Biochemist: How does an antibody grip a helix of greasy methionines and small alanines, bordered by charges and a loop bearing a tryptophan? That is the problem at this site on a UrcA family protein from Alphaproteobacteria.

The target is: MAHKIAPAAVLAALCACPSMAQQPQRAELVRVERGVESAFFSDTSEARRELAAKVEMAARMACADSWTPRTTIYESIDYQVDWSEGDRAHPDKRKAIARNISVRCRL

The starting Fv is: VH: QVQLVQSGAEVKKPGASVKVSCKAFGYTFTKHWIHWVRQAPGQGLEWVGWINPKSGETNYAQKFQGRVTMTRDTSISTAYMELSRLRSDDTAVYYCARDLDGARMPDIWGQGTMVTVSS VL: DIQMTQSPSSVSASVGDRVTIACRASESIGFYLNWYQQRPGKAPQLLIYAAFLYGSGVPSRFSGSGSGTDFTLTINSLQPEDFATYYCQQGKTQRLTFGGGTKLEIK

Backbone model:
């Protein structure tokens, strides 16, 4: 028993042909309004590590209002790193400063 | 606007129970944990516990274990805290507070519910 | 559970003063430290989260610093509306603990 003709008629009803294939959502650009800085360190590698951790936390909060780890809540973080000299309380130390922090958030 | 609205003040005798409600507005209730925090008159803030409204999972501070029950009704976006075997030192304002995507940062607080336990 | 110690328990200051409030954790909590402002008769409001990030609409005169075990909240140029009690709270664990509070009184 062959039912091939009825299936062909059903195939002609592919009414979803011009479906709007949903484009991947474009990432949302969000700025972090206040700058982020490390503490003062003698070792500039420590200052950079702490700064990067703070910038990542700021990015998570800007994109998702969460500090808990979520994979892929942002695509990228762009910022400038400046350095501040030690002050009277920290004479032989420097701190790292992240300026113009821009986060490309996943939607 | 995101808001938590709590039930009204309660006066109870020692040994009774009290059940406080906390209704959520302006956000998806099941996406955020609810903390309960109390404050005795003139005293600081004391964490009571949390509930995950999605799963119903709870975690209670040690001193309340066995006396507190936290529940929710997701159909009306409402969390509940029931405290049993009340004593005078349970007199406090009880707050509910929303946690952003985890159990560690209460961001939006209800107005508080005064519970007075007196003989 | 992690113990949170606040100092001072109270402070009196004048409008325009700088006030610093300290919070110490019994073990390292990284940056998982929140600050709350509680005005008389009101619920607490989140002021600072992750030690250095700011709630919506928080005035720039508020700043948070510290990591690990030692944290500070600084209010520059104190205003009349800053009369309140301030609490720190650790968010490293799911079992929250609060500091004892610092009552700020305006002279």
């Amino acid at each position: 028993m062959a039912h091939k003709i009825a299936p062909a008629a059903v195939l002609a009803a592919l009414c979803a042909c011009p479906s709007m294939a949903q484009q991947p959502q474009r990432a949302e650009l969000v700025r972090v309004e206040r700058g982020v800085e490390s503490a003062f360190f003698s070792d500039t590698s420590e200052a950079r590590r702490e700064l990067a951790a703070k910038v990542e936390m700021a990015a998570r909060m800007a994109c998702a209002d969460s500090w808990t780890p979520r994979t892929t809540i942002y695509e990228s973080i762009d910022y400038q790193v400046d350095w501040s000299e030690g002050d009277r309380a920290h004479p032989d130390k420097r701190k790292a400063i992240a300026r113009n922090i821009s986060v490309r958030c996943r939607l | 606007q995101v808001q938590l609205v709590q039930s009204g003040a309660e006066v109870k005798k020692p040994g009774a129970s009290v059940k406080v409600s906390c209704k959520a507005f302006g956000y998806t209730f099941t996406k955020h944990w609810i903390h309960w925090v109390r404050q005795a008159p003139g005293q600081g803030l004391e964490w009571v516990g949390w509930i995950n409204p999605k799963s119903g999972e709870t975690n209670y501070a040690q001193k309340f274990q066995g006396r507190v029950t936290m529940t929710r009704d997701t159909s009306i976006s409402t969390a509940y805290m029931e405290l049993s075997r009340l004593r005078s030192d349970d007199t406090a304002v009880y707050y509910c507070a929303r946690d952003l995507d985890g159990a560690r940062m209460p961001d939006i607080w209800g107005q508080g519910t005064m519970v007075t336990v007196s003989s | 559970d992690i113990q949170m110690t606040q100092s001072p328990s109270s402070v009196s200051a004048s409008v325009g003063d700088r006030v610093t409030i300290a919070c110490r954790a019994s073990e390292s909590i990284g940056f998982y430290l929140n600050w709350y402002q509680q005005r008389p008769g009101k619920a607490p409001q989140l002021l600072i989260y992750a030690a250095f990030l700011y709630g919506s609409g928080v005035p720039s005169r508020f700043s948070g610093s510290g990591s690990g075990t030692d944290f500070t909240l600084t209010i520059n140029s104190l205003q009349p509306e800053d009369f309140a009690t301030y609490y720190c709270q650790q968010g490293k664990t799911q079992r929250l603990t609060f500091g004892g509070g610092t009552k700020l009184e305006i002279k």

Structural biologist: Every structure here, and every gain, loss or tie, is computed rather than measured. H: and L: mark the binder's heavy and light chains, target residues have no prefix, and numbering is sequential along each chain. Each mutant is built on and compared with the reference, the best design so far.

Biochemist: What about L:F52W+L:G91W? L:F52, in CDR-L2, lies against V36, K54 and M57, while L:G91, in CDR-L3, grazes W67.

Structural biologist: Predicted binding is far weaker, and no reliable pose emerges. Either tryptophan may be too bulky for its place.

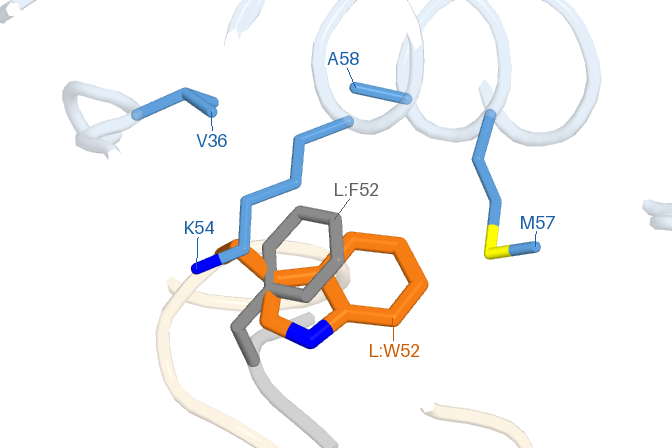
L:F52W is laid onto the reference pose near V36, K54 and M57, with the old side chain gray, the new one orange and target residues blue. Only one of the repeated predictions is pictured each time, with dashes for its possible hydrogen bonds; the text follows the consensus of the predictions, so the two can differ.

Biochemist: And H:A103V+L:F31Y? H:A103, in CDR-H3, has no stable partner; L:F31, in CDR-L1, meets E50 and K54.

Structural biologist: This outperforms the start in silico and becomes the reference. The pose shifts: H:V103 reaches M61, L:Y31 covers K54 and M57, and H:M105 and L:A50 leave W67. Burying methionine surface probably helps, though neither substitution can take sole credit.

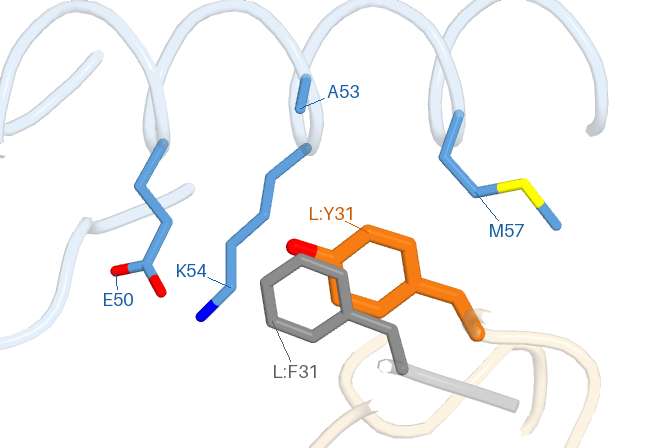
L:F31Y is shown with E50, A53, K54 and M57.

Biochemist: With L:Y31 on K54 and M57, and CDR-L2's L:Y54 against R34, what does L:Y31W+L:Y54F do?

Structural biologist: Predicted affinity hardly moves, so the reference stays. L:W31 adds A53 and L:F54 keeps R34, suggesting that neither hydroxyl is essential.

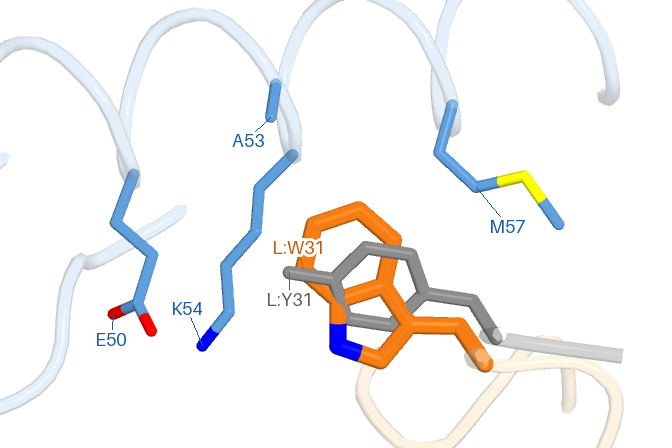
L:Y31W appears beside A53, K54 and M57.

Biochemist: L:Y32F+L:F52L changes a CDR-L1 ring now on M57, and the ring spanning V36, K54 and M57. How does it fare?

Structural biologist: The calculation strongly disfavors it and finds no dependable pose. Leucine may be a poor replacement for a flat ring, but the lost hydroxyl could also matter.

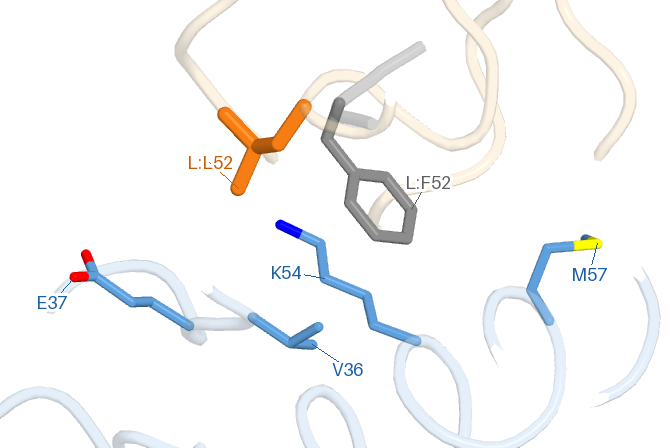
L:F52L is drawn with V36, K54 and M57.

Biochemist: In the reference, H:D101 of CDR-H3 rests against A64. What about H:D101K?

Structural biologist: It is expected to help, and is carried forward. The lysine only brushes A64 and S66, so contacts don't explain the gain. A positive charge may suit the neighborhood of D65 better.

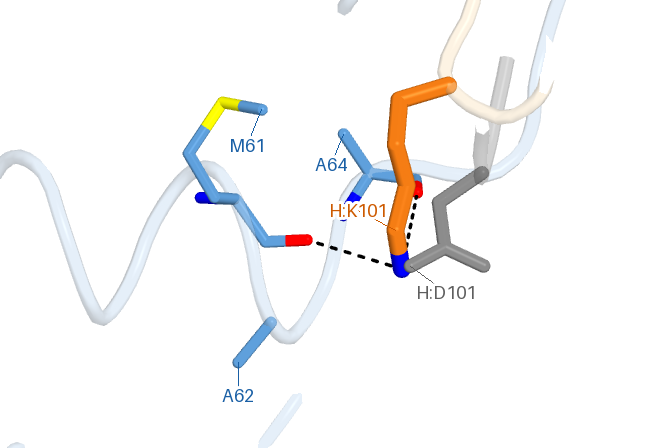
H:D101K is shown near M61, A62 and A64.

Biochemist: And L:A50M+L:L53I in CDR-L2, where alanine touches M57 and leucine covers A58 and M61?

Structural biologist: Predicted affinity is lower. L:I53 keeps its partners, but L:M50 merely skims M57, and L:Y32 loses it. The longer side chain may crowd that part of the helix.

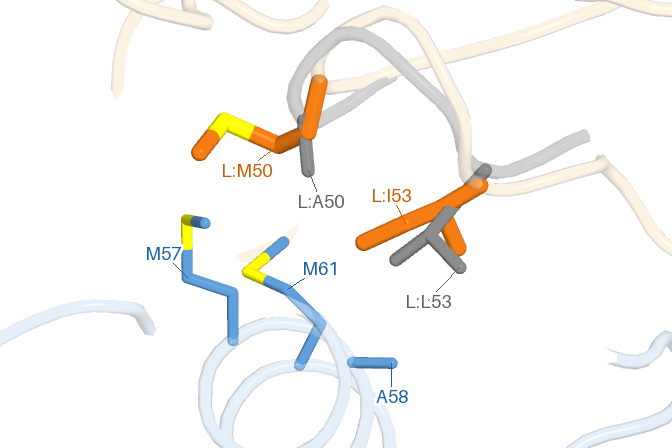
L:A50M+L:L53I appears with M57, A58 and M61.

Biochemist: H:W33, in CDR-H1, contacts W67, and framework L:Y49 contacts M61. What follows from H:W33I+L:Y49W?

Structural biologist: It underperforms badly in silico. L:W49 retains M61, but H:I33 has no lasting contact, the pose shifts, and L:Y32 and L:A50 leave M57. Removing one ring or enlarging the other could be responsible.

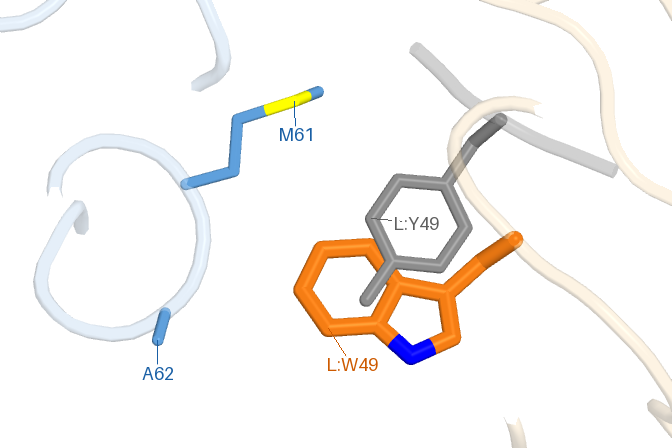
L:Y49W is drawn beside M61 and A62.

Biochemist: What of H:G102N, at a CDR-H3 glycine that grazes S66 and W67?

Structural biologist: The calculation is indifferent, and the reference stands. Asparagine hydrogen-bonds to the S66 backbone, perhaps only repaying the cost of shedding water.

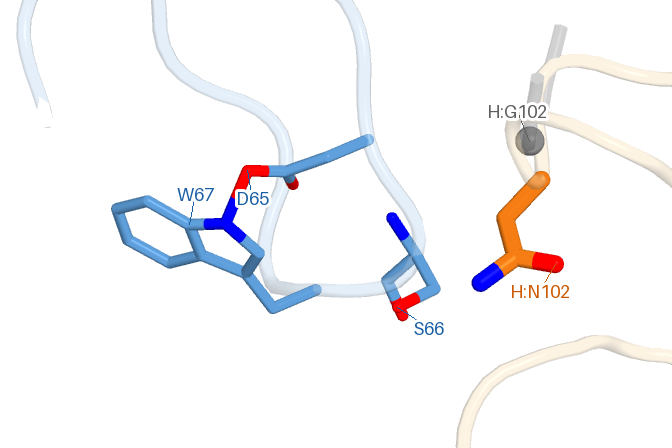
H:G102N is shown with D65, S66 and W67.

Biochemist: And H:H32Y+L:F52D? The CDR-H1 histidine lacks a regular partner; the phenylalanine sits on V36, K54 and M57.

Structural biologist: That pair is expected to hurt. In a different pose, H:Y32 reaches T72 and L:D52 forms a salt bridge with K54. The charge pair probably cannot replace the hydrophobic contact with V36 and M57.

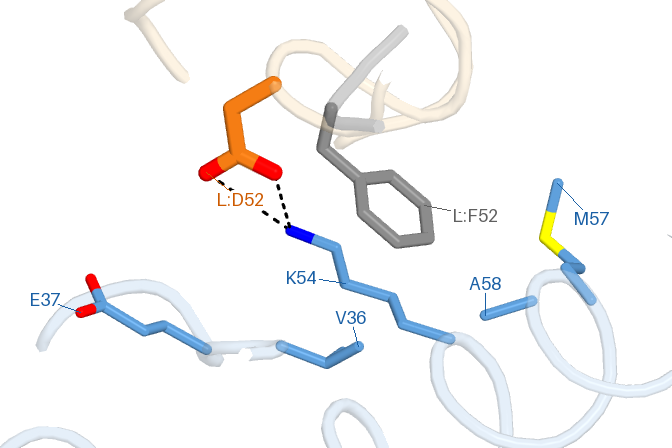
L:F52D appears among V36, K54 and M57.

Biochemist: L:Y31 currently lies along A53, K54 and M57, sharing the last two with L:F52. What about L:Y31W+L:F52I?

Structural biologist: Predicted binding is much weaker, with no trustworthy pose. Since L:Y31W is tolerated in another pairing, suspicion falls on replacing the phenylalanine ring with branched isoleucine.

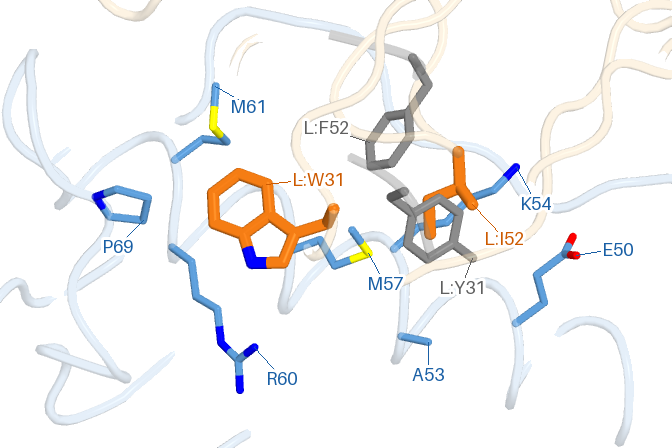
L:Y31W+L:F52I is drawn with A53, K54, M57 and M61.

Biochemist: H:K31, in CDR-H1, just reaches W67. Does H:K31L matter?

Structural biologist: It is about neutral in silico and is not kept. Leucine only brushes S66 and W67, probably burying too little to count.

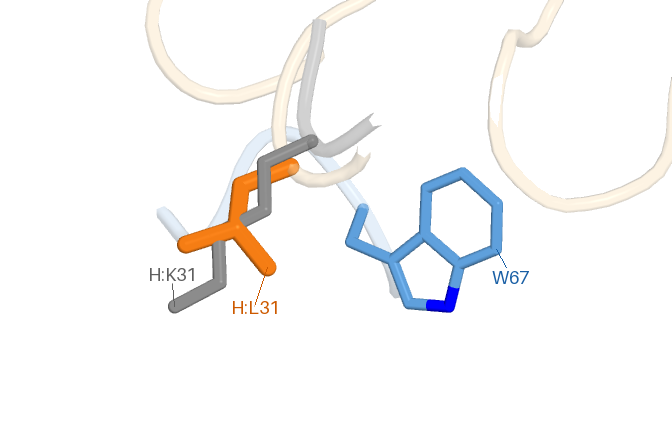
H:K31L is shown near W67.

Biochemist: How about H:N52D+L:Y31K? The CDR-H2 asparagine has no persistent contact, while the tyrosine lines A53, K54 and M57.

Structural biologist: Predicted affinity is far lower, and the pose is uncertain. Lysine removes a ring and may repel K54, although the new aspartate could contribute.

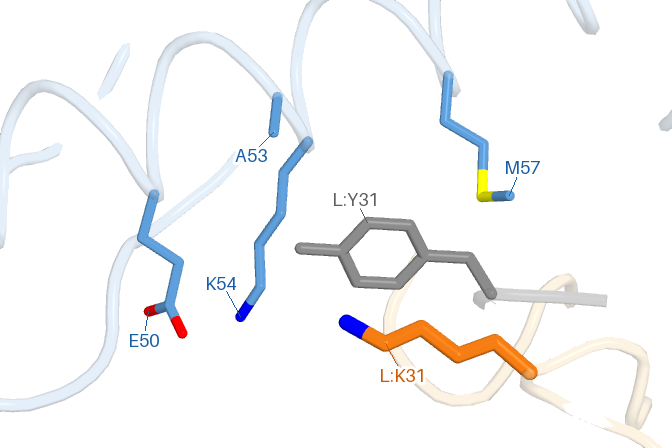
L:Y31K appears beside E50, A53, K54 and M57.

Biochemist: And L:Y49I+L:L53R, where both original residues touch M61 and the leucine also meets A58?

Structural biologist: It is heavily disfavored by the calculation, without a credible pose to inspect. Putting charge on a nonpolar patch is plausibly costly, as is taking a ring off M61.

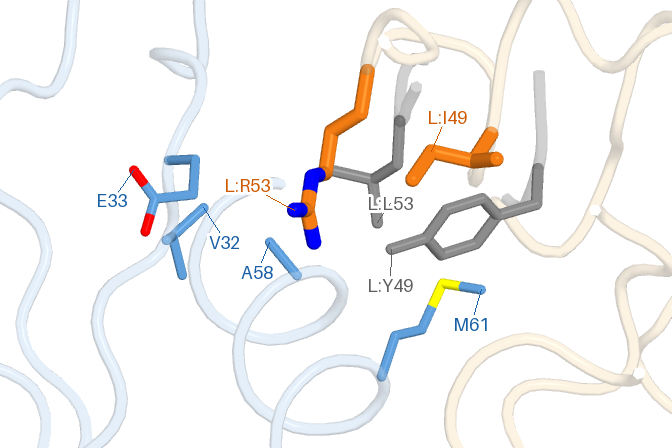
L:Y49I+L:L53R is drawn with V32, E33, A58 and M61.

Biochemist: What does H:G102N+H:R104G do? H:G102 skims S66 and W67; H:R104, also in CDR-H3, holds nothing consistently.

Structural biologist: Predicted binding is stronger, making this the reference. H:N102 and W67 form a backbone-to-backbone hydrogen bond, H:K101 bonds to the A62 backbone, and H:V103 meets S66. H:G104 itself only grazes W67. Because H:G102N alone is neutral, the glycine appears to make the difference, perhaps letting the loop bend into place.

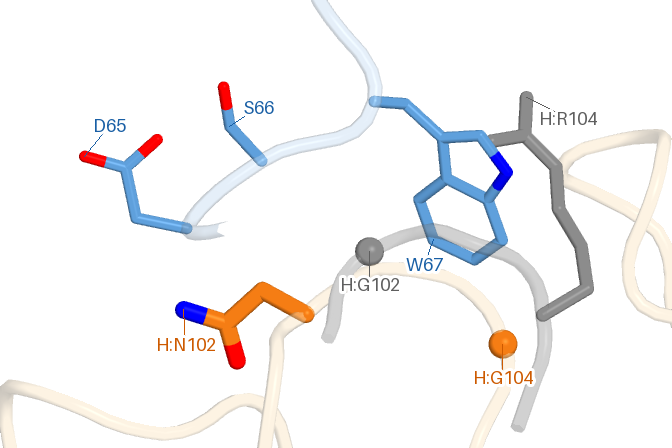
H:G102N+H:R104G is shown with D65, S66 and W67.

Biochemist: What about L:Y32N+L:F52L, replacing the ring on M57 and the ring across V36, K54 and M57?

Structural biologist: It is expected to hurt greatly. L:N32 only brushes M61, L:L52 makes glancing contacts around V36 and A58, and L:Y31 and L:Y49 lose K54 and M61, respectively. The smaller side chains apparently fail to seat the helix.

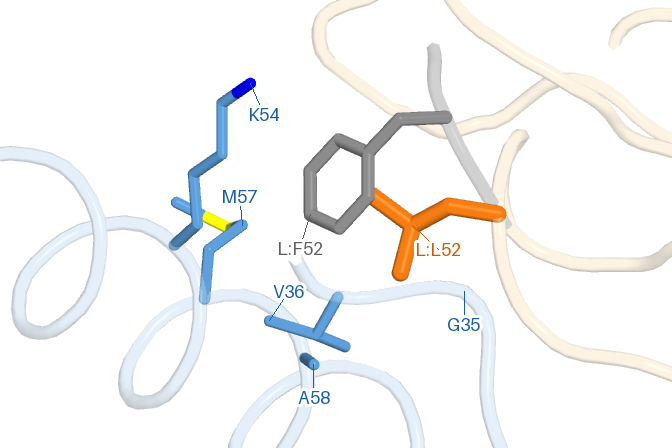
L:F52L appears near V36, K54, M57 and A58.

Biochemist: And H:G104R+L:L53V, with the glycine at the edge of W67 and the leucine over A58 and M61?

Structural biologist: This mutant underperforms by a wide margin in silico. Arginine finds no stable partner, H:N102 and L:G91 lose their hydrogen bonds to W67, and L:V53 keeps only A58. A less pliable loop and a side chain too short for M61 may both contribute.

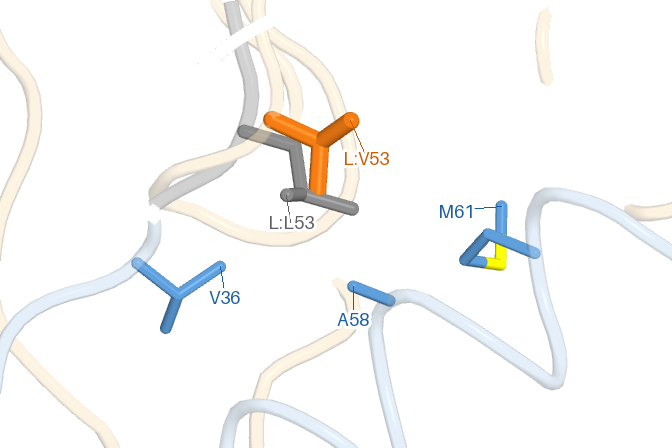
L:L53V is drawn with V36, A58 and M61.

Biochemist: How does H:W33Y+L:L53F fare, given tryptophan on W67 and leucine on A58 and M61?

Structural biologist: The calculation disfavors it. H:Y33 keeps W67 and L:F53 adds R34 and V36, but CDR-H3 loses its hydrogen bonds to A62 and W67. Extra contact in one place may unsettle the fit elsewhere.

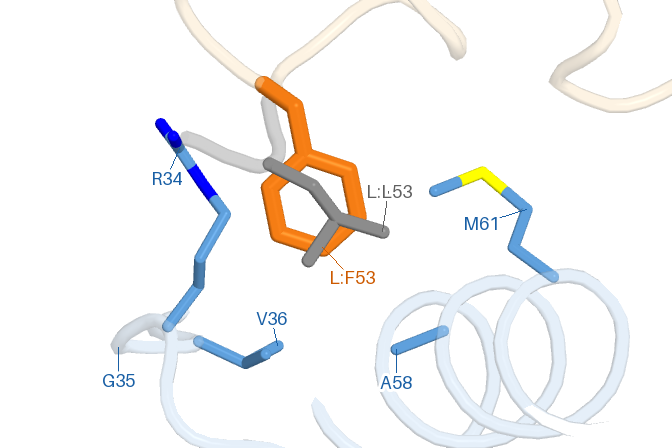
L:L53F is shown among R34, V36, A58 and M61.

Biochemist: Which design is best overall?

Structural biologist: The one carrying H:D101K+H:G102N+H:A103V+H:R104G+L:F31Y. Its predicted binding is far stronger than the start's, and its interface is modelled with confidence.

Its sequence is: VH: QVQLVQSGAEVKKPGASVKVSCKAFGYTFTKHWIHWVRQAPGQGLEWVGWINPKSGETNYAQKFQGRVTMTRDTSISTAYMELSRLRSDDTAVYYCARDLKNVGMPDIWGQGTMVTVSS VL: DIQMTQSPSSVSASVGDRVTIACRASESIGYYLNWYQQRPGKAPQLLIYAAFLYGSGVPSRFSGSGSGTDFTLTINSLQPEDFATYYCQQGKTQRLTFGGGTKLEIK

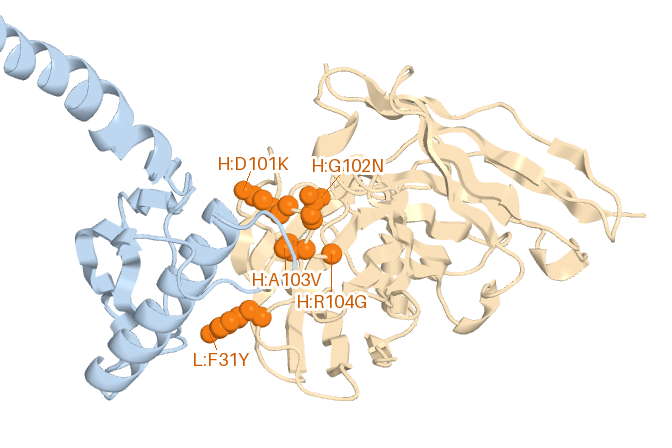
The whole final complex has the target pale blue, the binder pale orange and the side chains that differ from the start as orange spheres.

Biochemist: So what does this target want from a binder?

Structural biologist: The predictions favor a closely fitted, largely nonpolar cover for the helix: aromatic rings at L:31 and L:32 over M57, phenylalanine at L:52 across V36, K54 and M57, a small L:A50, and L:Y49 and L:L53 on M61. R34 meets a ring at L:54 and the L:V58 backbone.

At the target's loop, they favor H:W33, L:Q94 and L:L96 around W67, backbone hydrogen bonds to it from H:N102 and L:G91, and a CDR-H3 with lysine at H:101, valine at H:103 and glycine at H:104. They argue against replacing L:F52 or L:L53, adding charge over the helix's nonpolar face, or enlarging L:A50 or L:G91, though these warnings all rest on paired substitutions.